User: Here are the two sequences. The target is an RNA-binding S4 domain-containing protein from Bacteria.
Target: MAKVFQLAREDIRLDALLKEAGIASSGGEAKHLIQSGQVRVDGAVELRRSTRLGPGMTVRVGPHELRLAGPPASPTP
The starting binder is a nanobody, numbered sequentially along the chain.
Starting binder: QVQLQESGGGLVQPGGSLRLSCAASGTGANLRRAGWYRQAPGKERELVASIGGDGGTYYAESVEGRFTISRDNVKNTLYLQMNSLKPEDTAMYYCRDYIRDSWGQGTQVTVSS

The predicted pose of the binder on its target:
């Protein structure tokens, strides 16, 4: 089941994404997941923990699937 | 190391069209995850459109339906087709490679009214 991840800014590092989404509990765990080949970005294995992602991109790690959405529009007061 | 060069900017009347190009070169150059940003005088640089590795696209609300991002993987070139241009689209437009976090030098788009 794909989960929408709402970006706070216009991009995010892959390792930061895994931490903020709760998939990894630490930077070290995120690094391990990425560098062991367990993370796919837009269908391709991604080994670079510092690669950037923006809106419209999809990350898969095990049972987790994240679709990145752009920063929110101005919220209704 | 990736170098990005934008082109295709210029002066255009409101309602007009322009097509921007961004050529990528250098070791390992590709534009699998890339986007166009713009910066108007006195404002922060903002994301205009992005394209992911599977061809998925995103557009800022202000340009949805008017701009189209596309990519030629053989030429390693990113495009932005800009239609129905408005004075508020006036800005320096930048190409970005998300994979290596590289930026182009920018191409000026001016929509005169």
């Amino acid at each position: 089941m794909a989960k929408v991840f709402q970006l706070a800014r216009e991009d995010i590092r892959l390792d930061a994404l895994l931490k903020e989404a709760g998939i990894a509990s630490s930077g070290g765990e995120a690094k391990h997941l990425i560098q062991s080949g367990q993370v796919r970005v837009d269908g391709a294995v991604e080994l670079r923990r510092s690669t950037r992602l923006g809106p419209g991109m999809t990350v898969r790690v095990g049972p987790h699937e994240l679709r990145l959405a752009g920063p929110p529009a101005s919220p209704t007061p | 190391q990736v170098q990005l060069q934008e082109s295709g900017g210029g002066l255009v009347q409101p309602g007009g069209s322009l097509r921007l190009s961004c050529a990528a070169s250098g070791t390992g150059a590709n534009l699998r995850r890339a986007g166009w940003y713009r910066q108007a005088p006195g404002k922060e640089r903002e994301l205009v459109a992005s394209i992911g590795g599977d061809g998925g696209t995103y557009y800022a609300e202000s340009v949805e339906g008017r701009f189209t991002i596309s990519r030629d993987n053989v030429k390693n070139t990113l495009y932005l087709q800009m239609n129905s241009l408005k004075p508020e689209d006036t800005a320096m437009y930048y190409c970005r490679d998300y994979i290596r976090d590289s930026w182009g030098q920018g191409t000026q788009v001016t929509v005169s009214s």
Where does it sit on the target?

Reply: Mostly on loops, plus a short stretch of strand at the target's Gly56 and Met57. The site mixes acidic residues (Glu10, Asp11, Asp42, Glu46), basic ones (Arg48, Arg52) and less polar surface around Val41, Leu53, Pro55 and Met57. The binder reaches it with all three CDRs and some framework. In CDR1, Arg33 forms a salt bridge with the target's Glu46; in CDR3, Arg96 pairs with Asp11 and Asp101 with Arg52, while Tyr98 lies across Arg52, Leu53, Gly54 and Met57. The structures and the binding outcomes we discuss are all computational estimates drawn from predicted interfaces; none has been measured.

User: Start in CDR2. Does S50Y leave the binding affinity of the binder intact?

Reply: No, predicted affinity drops, so the starting design remains the incumbent. The binder's Ser50 uses its small side chain to hydrogen-bond to the backbone of the target's Pro55. With Tyr50 the model gives no reliable placement, so new contacts can't be read. A likely reason is size: a side chain as large as tyrosine may not fit here.

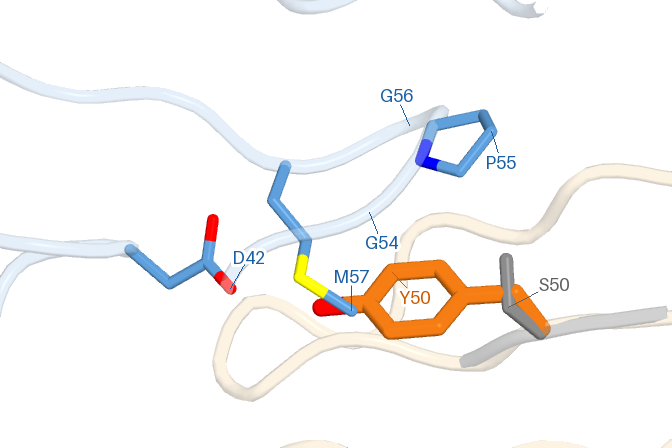
Close-up of S50Y laid onto the earlier design's pose, with the old side chain gray, the new one orange and target residues Asp42, Gly54, Pro55, Gly56 and Met57 blue. Here and below, any dashes link polar atoms that lie close in one sampled model; the text follows the consensus of the predictions, so the two can differ.

User: Over in CDR3, would D101Y be a step backward for this binder?

Reply: Yes, predicted binding worsens by a wide margin, and the incumbent stays. Asp101 packs against the target's Arg52 and forms a salt bridge with it. Tyrosine has no negative charge to offer that arginine, which probably accounts for much of the loss. The variant's own pose is too uncertain to show what Tyr101 does instead.

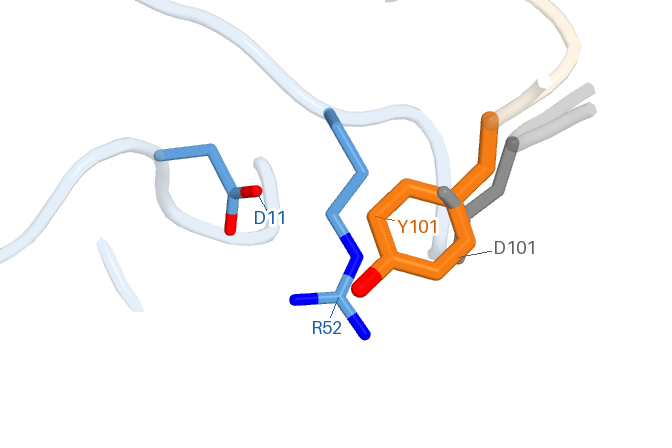
Close-up of D101Y, with target residues Asp11 and Arg52.

User: Does D54T, in CDR2, improve complementarity at the interface with the target?

Reply: Yes, binding is predicted to improve, and D54T is carried forward as the new incumbent. The binder's Asp54 sits near the target's Asp42, so two negative charges face each other. Thr54 packs on Asp42 without carrying a charge. Relief of that repulsion is the plausible explanation.

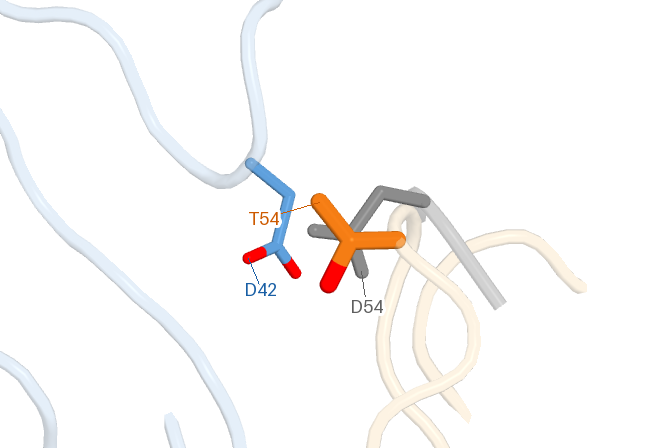
Close-up of D54T beside target residue Asp42.

User: With Thr54 in place, does R33T in CDR1 leave the binding affinity intact?

Reply: No, predicted affinity drops sharply, and the incumbent is unchanged. Arg33 does several jobs at once: it packs on the target's Val41 and Met57, forms a salt bridge with Glu46, and hydrogen-bonds to Thr51 and to the backbone of Arg52. Threonine is shorter and uncharged, so it most likely can't replace that set. No dependable pose emerges for the variant.

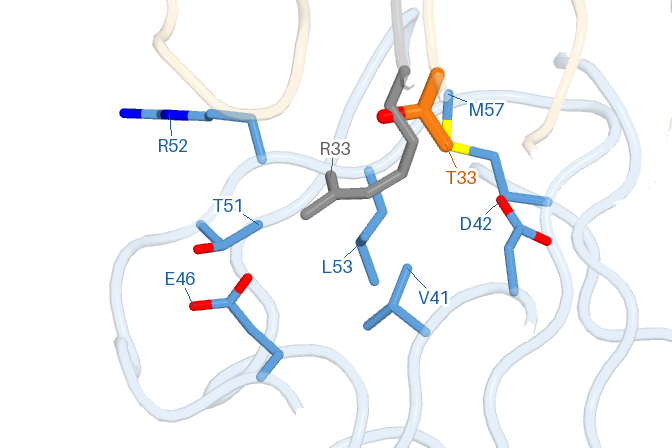
Close-up of R33T, with target residues Val41, Asp42, Glu46, Thr51, Arg52, Leu53 and Met57.

User: What about a greasier replacement? Would R33I be a step backward?

Reply: Yes, and again a large one by prediction; the incumbent holds. Isoleucine brings more hydrophobic surface than threonine, but it has neither the charge to pair with the target's Glu46 nor any polar group for the hydrogen bonds Arg33 makes. That missing polarity is the likely problem, though the model can't place Ile33 with confidence.

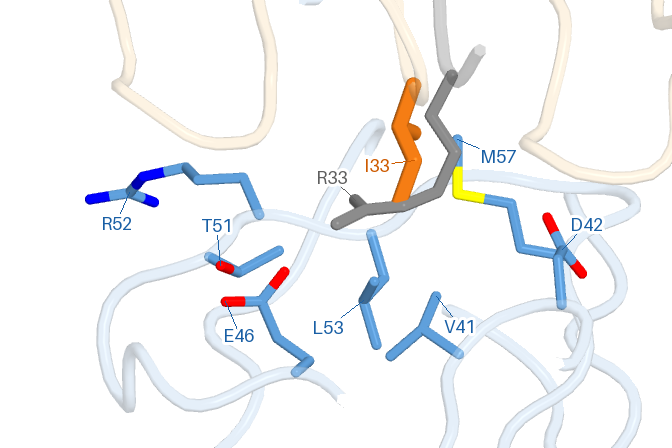
Close-up of R33I, with target residues Val41, Asp42, Glu46, Thr51, Arg52, Leu53 and Met57.

User: Back to CDR2. Does Y58V improve complementarity with the target?

Reply: No, predicted binding becomes far worse, so Tyr58 stays in the incumbent. Its broad ring packs on the target's Pro55 and Gly70. Valine is much smaller and probably leaves part of that surface uncovered. The variant's contacts can't be read reliably.

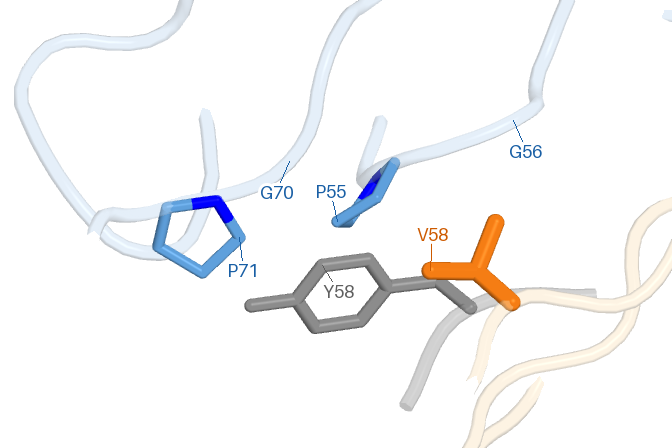
Close-up of Y58V, with target residues Pro55, Gly56, Gly70 and Pro71.

User: Does I99T, in CDR3, leave binding affinity intact?

Reply: No, affinity is predicted to increase, and the incumbent now carries Thr99 as well as Thr54. The contacts don't explain why. Before and after, residue 99 makes the same hydrogen bond to the target's Thr51 through its own backbone, and the new side chain adds no listed contact.

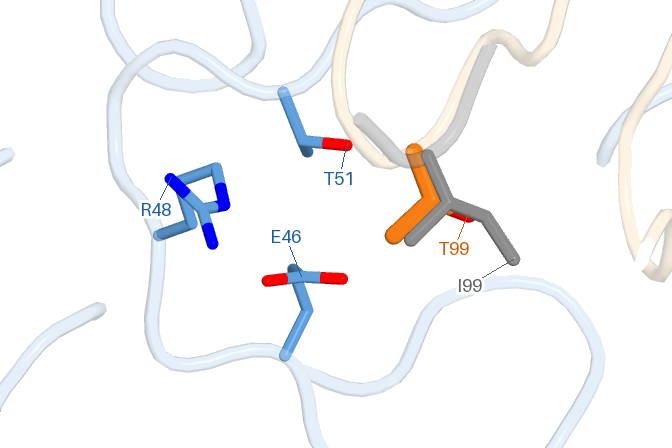
Close-up of I99T, with target residues Glu46, Arg48 and Thr51.

User: Tyrosine has been tried at 101. Would D101F be a step backward too?

Reply: Yes, a big one in the predictions, and the incumbent keeps Asp101. This time the pose is readable: Phe101 still packs on the target's Arg52, but the salt bridge is gone. Nearby, the binder's Tyr98 also loses its packing on Leu53. Contact with Arg52 alone seems not to compensate for the missing negative charge.

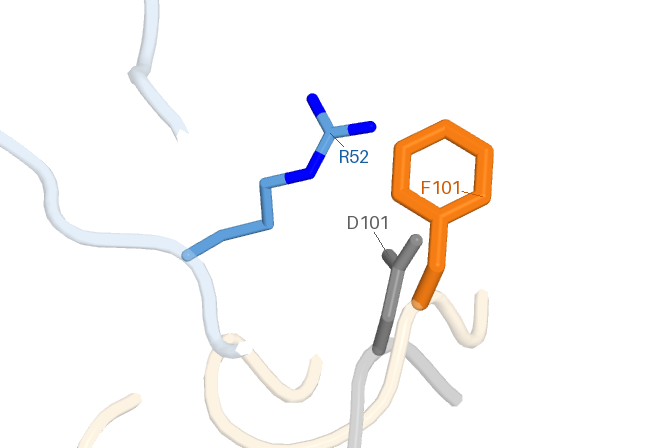
Close-up of D101F beside target residue Arg52.

User: Then Tyr98 itself. Does Y98Q improve complementarity?

Reply: No, binding is predicted to be far worse, and the incumbent stands. Tyr98 packs across the target's Arg52, Leu53, Gly54 and Met57, while its backbone hydrogen-bonds to Thr51 and to the backbone of Arg52. Glutamine is polar and lacks the ring, so it probably covers that patch poorly. The model settles on no trustworthy pose.

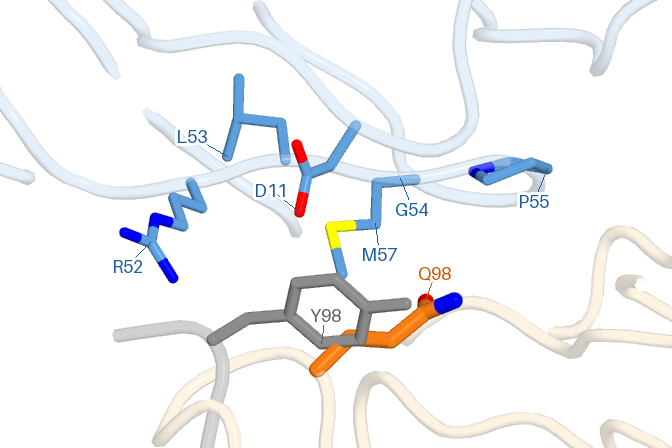
Close-up of Y98Q, with target residues Asp11, Arg52, Leu53, Gly54, Pro55 and Met57.

User: There is an arginine next to it. Does Y98D leave affinity intact?

Reply: No, predicted affinity falls heavily, and Tyr98 is retained. A negative charge near the target's Arg52 might look attractive, but aspartate is small and has no ring to spread over Leu53 and Met57. Losing that packing is the likelier cost. How Asp98 would actually sit remains unclear.

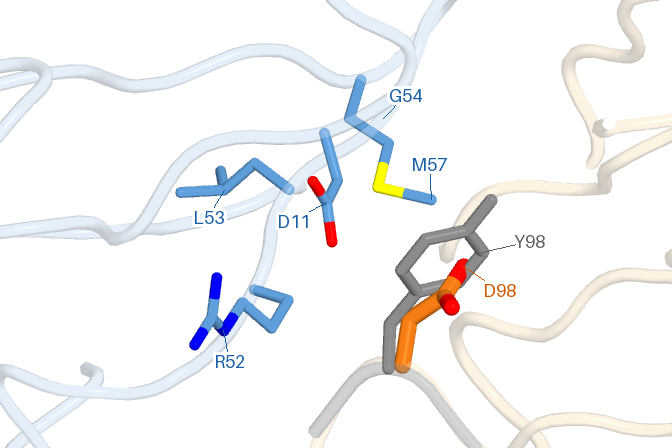
Close-up of Y98D laid onto the earlier design's pose, with target residues Asp11, Arg52, Leu53, Gly54 and Met57.

User: In CDR1, would R32Y be a step backward?

Reply: Yes, predicted binding worsens, though less drastically than at position 98; the incumbent is kept. Arg32 uses its side chain to hydrogen-bond to the backbone of the target's Val41 and Asp42, and it packs on Asp42. Tyr32 keeps only the hydrogen bond to Asp42's backbone. It also gives up a positive charge beside an acidic residue, which may add to the loss.

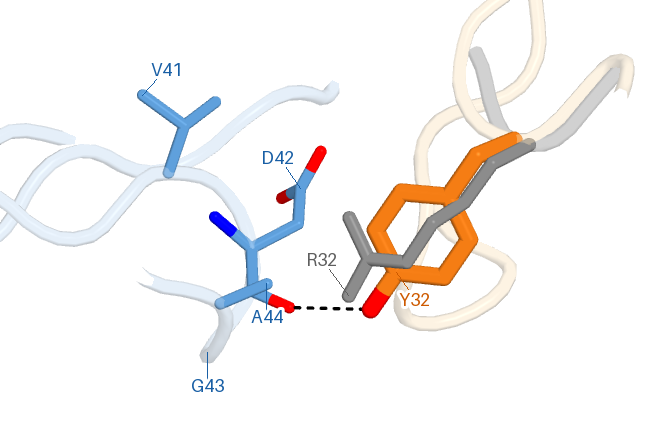
Close-up of R32Y, with target residues Val41, Asp42, Gly43 and Ala44.

User: Does Y98W, which keeps an aromatic ring, improve complementarity?

Reply: No, the prediction is again much worse, and the incumbent doesn't change. Tryptophan can offer aromatic packing, so an aromatic ring alone is evidently not enough in these models. Its larger size may not suit the space tyrosine occupies over the target's Arg52, Leu53, Gly54 and Met57. That is tentative, because Trp98 has no confidently predicted position.

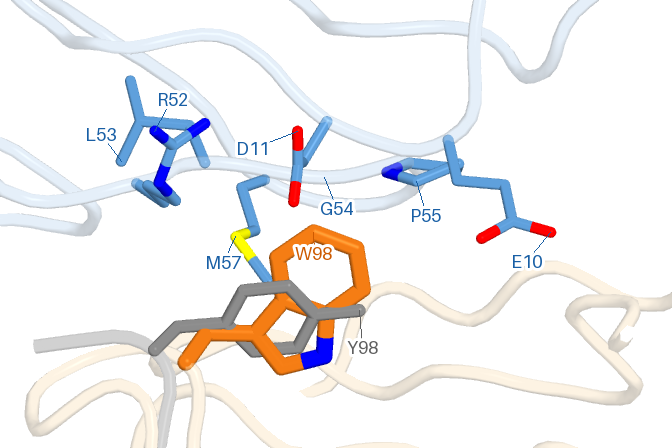
Close-up of Y98W, with target residues Glu10, Asp11, Arg52, Leu53, Gly54, Pro55 and Met57.

User: Position 54 has already changed once. Does T54W leave affinity intact?

Reply: Yes, predicted affinity is about the same, so the incumbent keeps Thr54. The contacts do grow: Thr54 packs only on the target's Asp42, whereas Trp54 packs on Asp42, Gly43 and Thr58 and hydrogen-bonds to Asp42's backbone. The contacts don't show why this brings no gain.

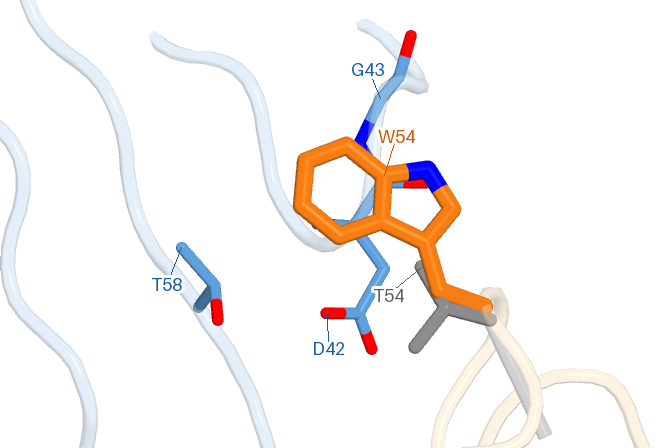
Close-up of T54W, with target residues Asp42, Gly43 and Thr58.

User: Would Y98R be a step backward?

Reply: Yes, by a large predicted margin, and Tyr98 stays. Arginine is long, but it has no aromatic ring and puts a positive charge close to the target's Arg52. Repulsion and lost packing are both reasonable suspects. With no reliable pose, they can't be separated.

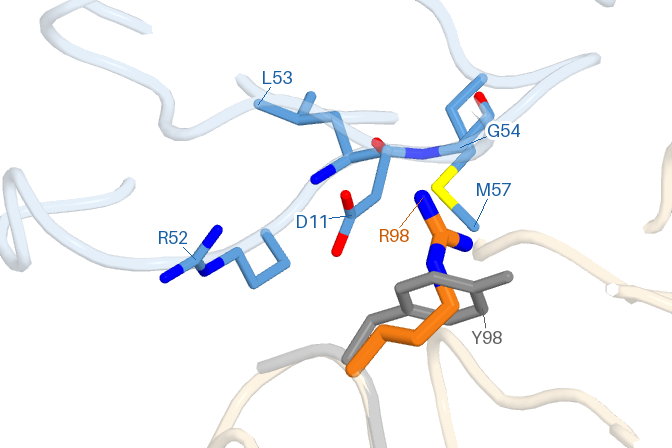
Close-up of Y98R laid onto the earlier design's pose, with target residues Asp11, Arg52, Leu53, Gly54 and Met57.

User: Does R32L improve complementarity at the CDR1 edge?

Reply: No, binding is predicted to worsen, and the incumbent retains Arg32. The arginine's hydrogen bonds to the backbone of the target's Val41 and Asp42 vanish, as does its packing on Asp42. Leu32 makes no lasting contact with the target. A nonpolar side chain can't supply those hydrogen bonds, which is the probable reason.

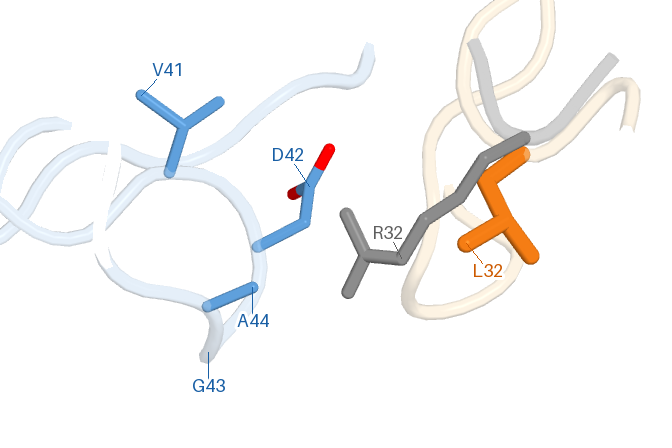
Close-up of R32L, with target residues Val41, Asp42, Gly43 and Ala44.

User: Arg96 sits near both an acid and an arginine. Does R96Y leave affinity intact?

Reply: No, predicted affinity drops, and the incumbent remains. Arg96 forms a salt bridge with the target's Asp11 and packs on Arg52, despite the like charges there. Tyr96 only grazes Arg52. The binder's Tyr37 picks up a hydrogen bond to Asp11, but the salt bridges from Arg33 to Glu46 and from Asp101 to Arg52 disappear. Losing the positive charge opposite Asp11 probably hurts, and the disturbance spreads beyond this residue.

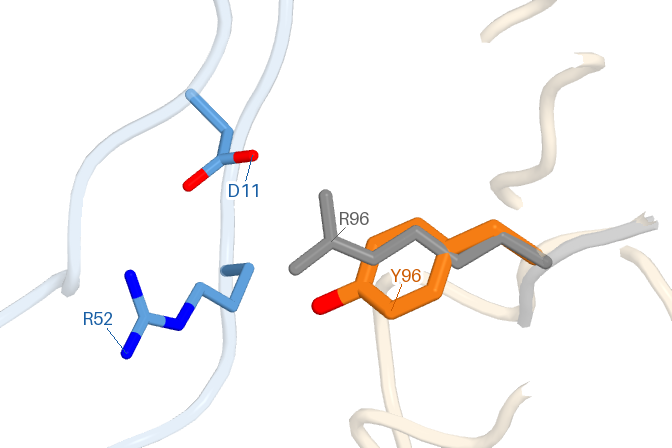
Close-up of R96Y, with target residues Asp11 and Arg52.

User: Would R32I be a step backward, given a branched side chain instead of leucine's?

Reply: Yes, predicted binding worsens, and Arg32 is kept. Like leucine, Ile32 holds no steady contact with the target, so the hydrogen bonds to the backbone of Val41 and Asp42 and the packing on Asp42 are lost. The shared lack of polarity is the simplest explanation.

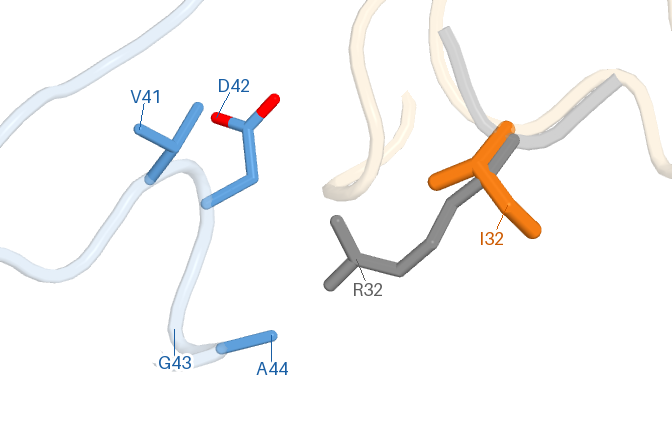
Close-up of R32I, with target residues Val41, Asp42, Gly43 and Ala44.

User: The binder's own Gly56, in CDR2, has no side chain to speak of. Does G56Y improve complementarity?

Reply: Yes, binding is predicted to improve, and the incumbent now combines Thr54, Thr99 and Tyr56. The binder's Gly56 makes no steady contact, whereas Tyr56 packs on the target's Pro55 and Gly56. Arg33 also gains packing on Asp42. There is a price: Tyr58 loses contact with Gly70, and Tyr98 with Leu53. The new aromatic surface against Pro55 plausibly outweighs it.

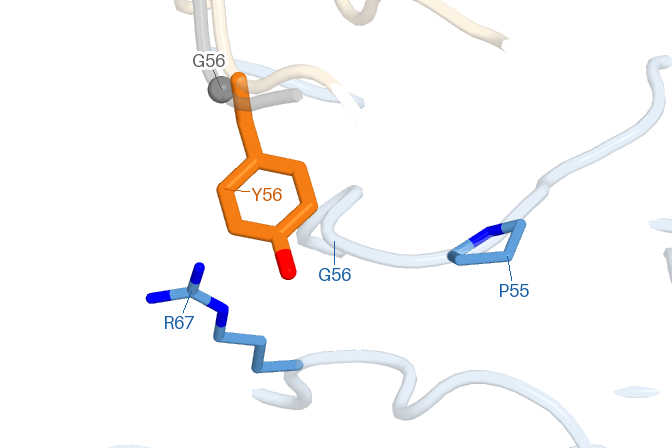
Close-up of G56Y, with target residues Pro55, Gly56 and Arg67.

User: Now that Tyr56 is there, does S50L leave affinity intact?

Reply: Yes, predicted affinity is roughly unchanged, so the incumbent keeps Ser50. In this background Ser50 hardly meets the target's Pro55, while Leu50 packs on Gly54, Pro55 and Met57. Tyr98 regains Leu53, but Tyr56 loses its packing on Pro55. Those gains and losses may roughly cancel.

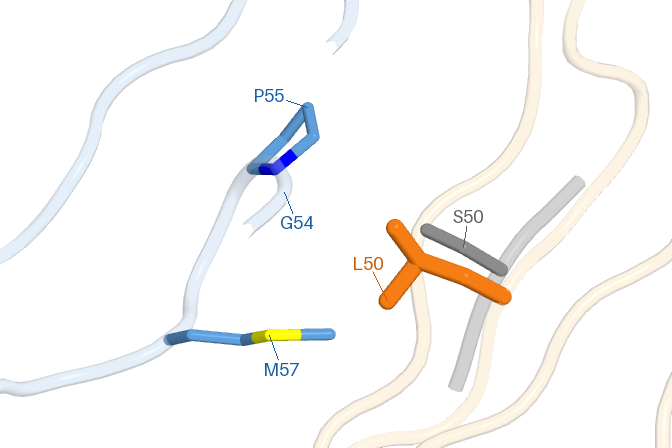
Close-up of S50L, with target residues Gly54, Pro55 and Met57.

User: Which design comes out best overall?

Reply: The one carrying D54T, I99T and G56Y together. It is predicted to bind far better than the starting design, and its modelled interface is confident.
Best design: QVQLQESGGGLVQPGGSLRLSCAASGTGANLRRAGWYRQAPGKERELVASIGGTGYTYYAESVEGRFTISRDNVKNTLYLQMNSLKPEDTAMYYCRDYTRDSWGQGTQVTVSS

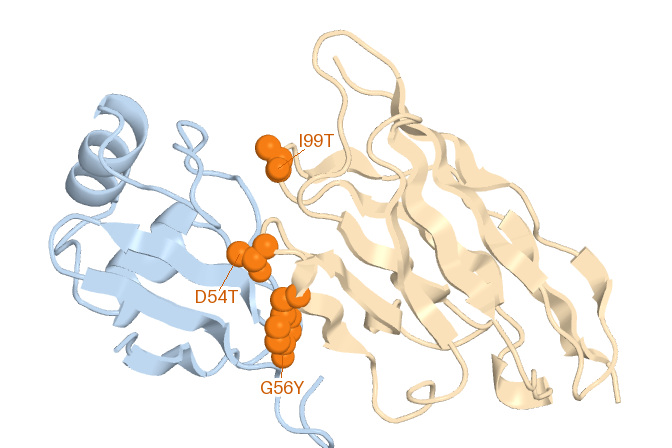
The whole final complex, with the target pale blue, the binder pale orange and the side chains that differ from the start shown as orange spheres.

User: So what does this target want from a binder?

Reply: The predictions favor charges matched to their partners. Arg33 is the clearest case in CDR1: it reaches the target's Glu46, Thr51 and the backbone of Arg52, and neither threonine nor isoleucine substitutes for it. Arg32 is also favored, for its hydrogen bonds to the backbone of Val41 and Asp42; tyrosine, leucine and isoleucine all do worse. In CDR3, keep a positive charge at 96 for Asp11 and a negative one at 101 for Arg52. Aromatic replacements fail at both positions.

Tyrosine suits the flatter, less polar surface. At 98, glutamine, aspartate, tryptophan and arginine are all predicted to be far worse, so neither a ring nor a charge is sufficient by itself. At 58, tyrosine is strongly preferred to valine, and at 56 it improves on glycine by covering Pro55 and the target's Gly56.

Near Asp42, avoid a negative charge at position 54: threonine does better than aspartate, and tryptophan merely equals threonine despite touching more. At 50, serine and leucine come out level, though leucine is tested only alongside Tyr56; tyrosine does worse in the starting design. Threonine at 99 is favored over isoleucine for reasons the contacts don't reveal. More contact, then, is no guarantee of better predicted binding: what matters most here is keeping the charged pairs and the tyrosine packing together.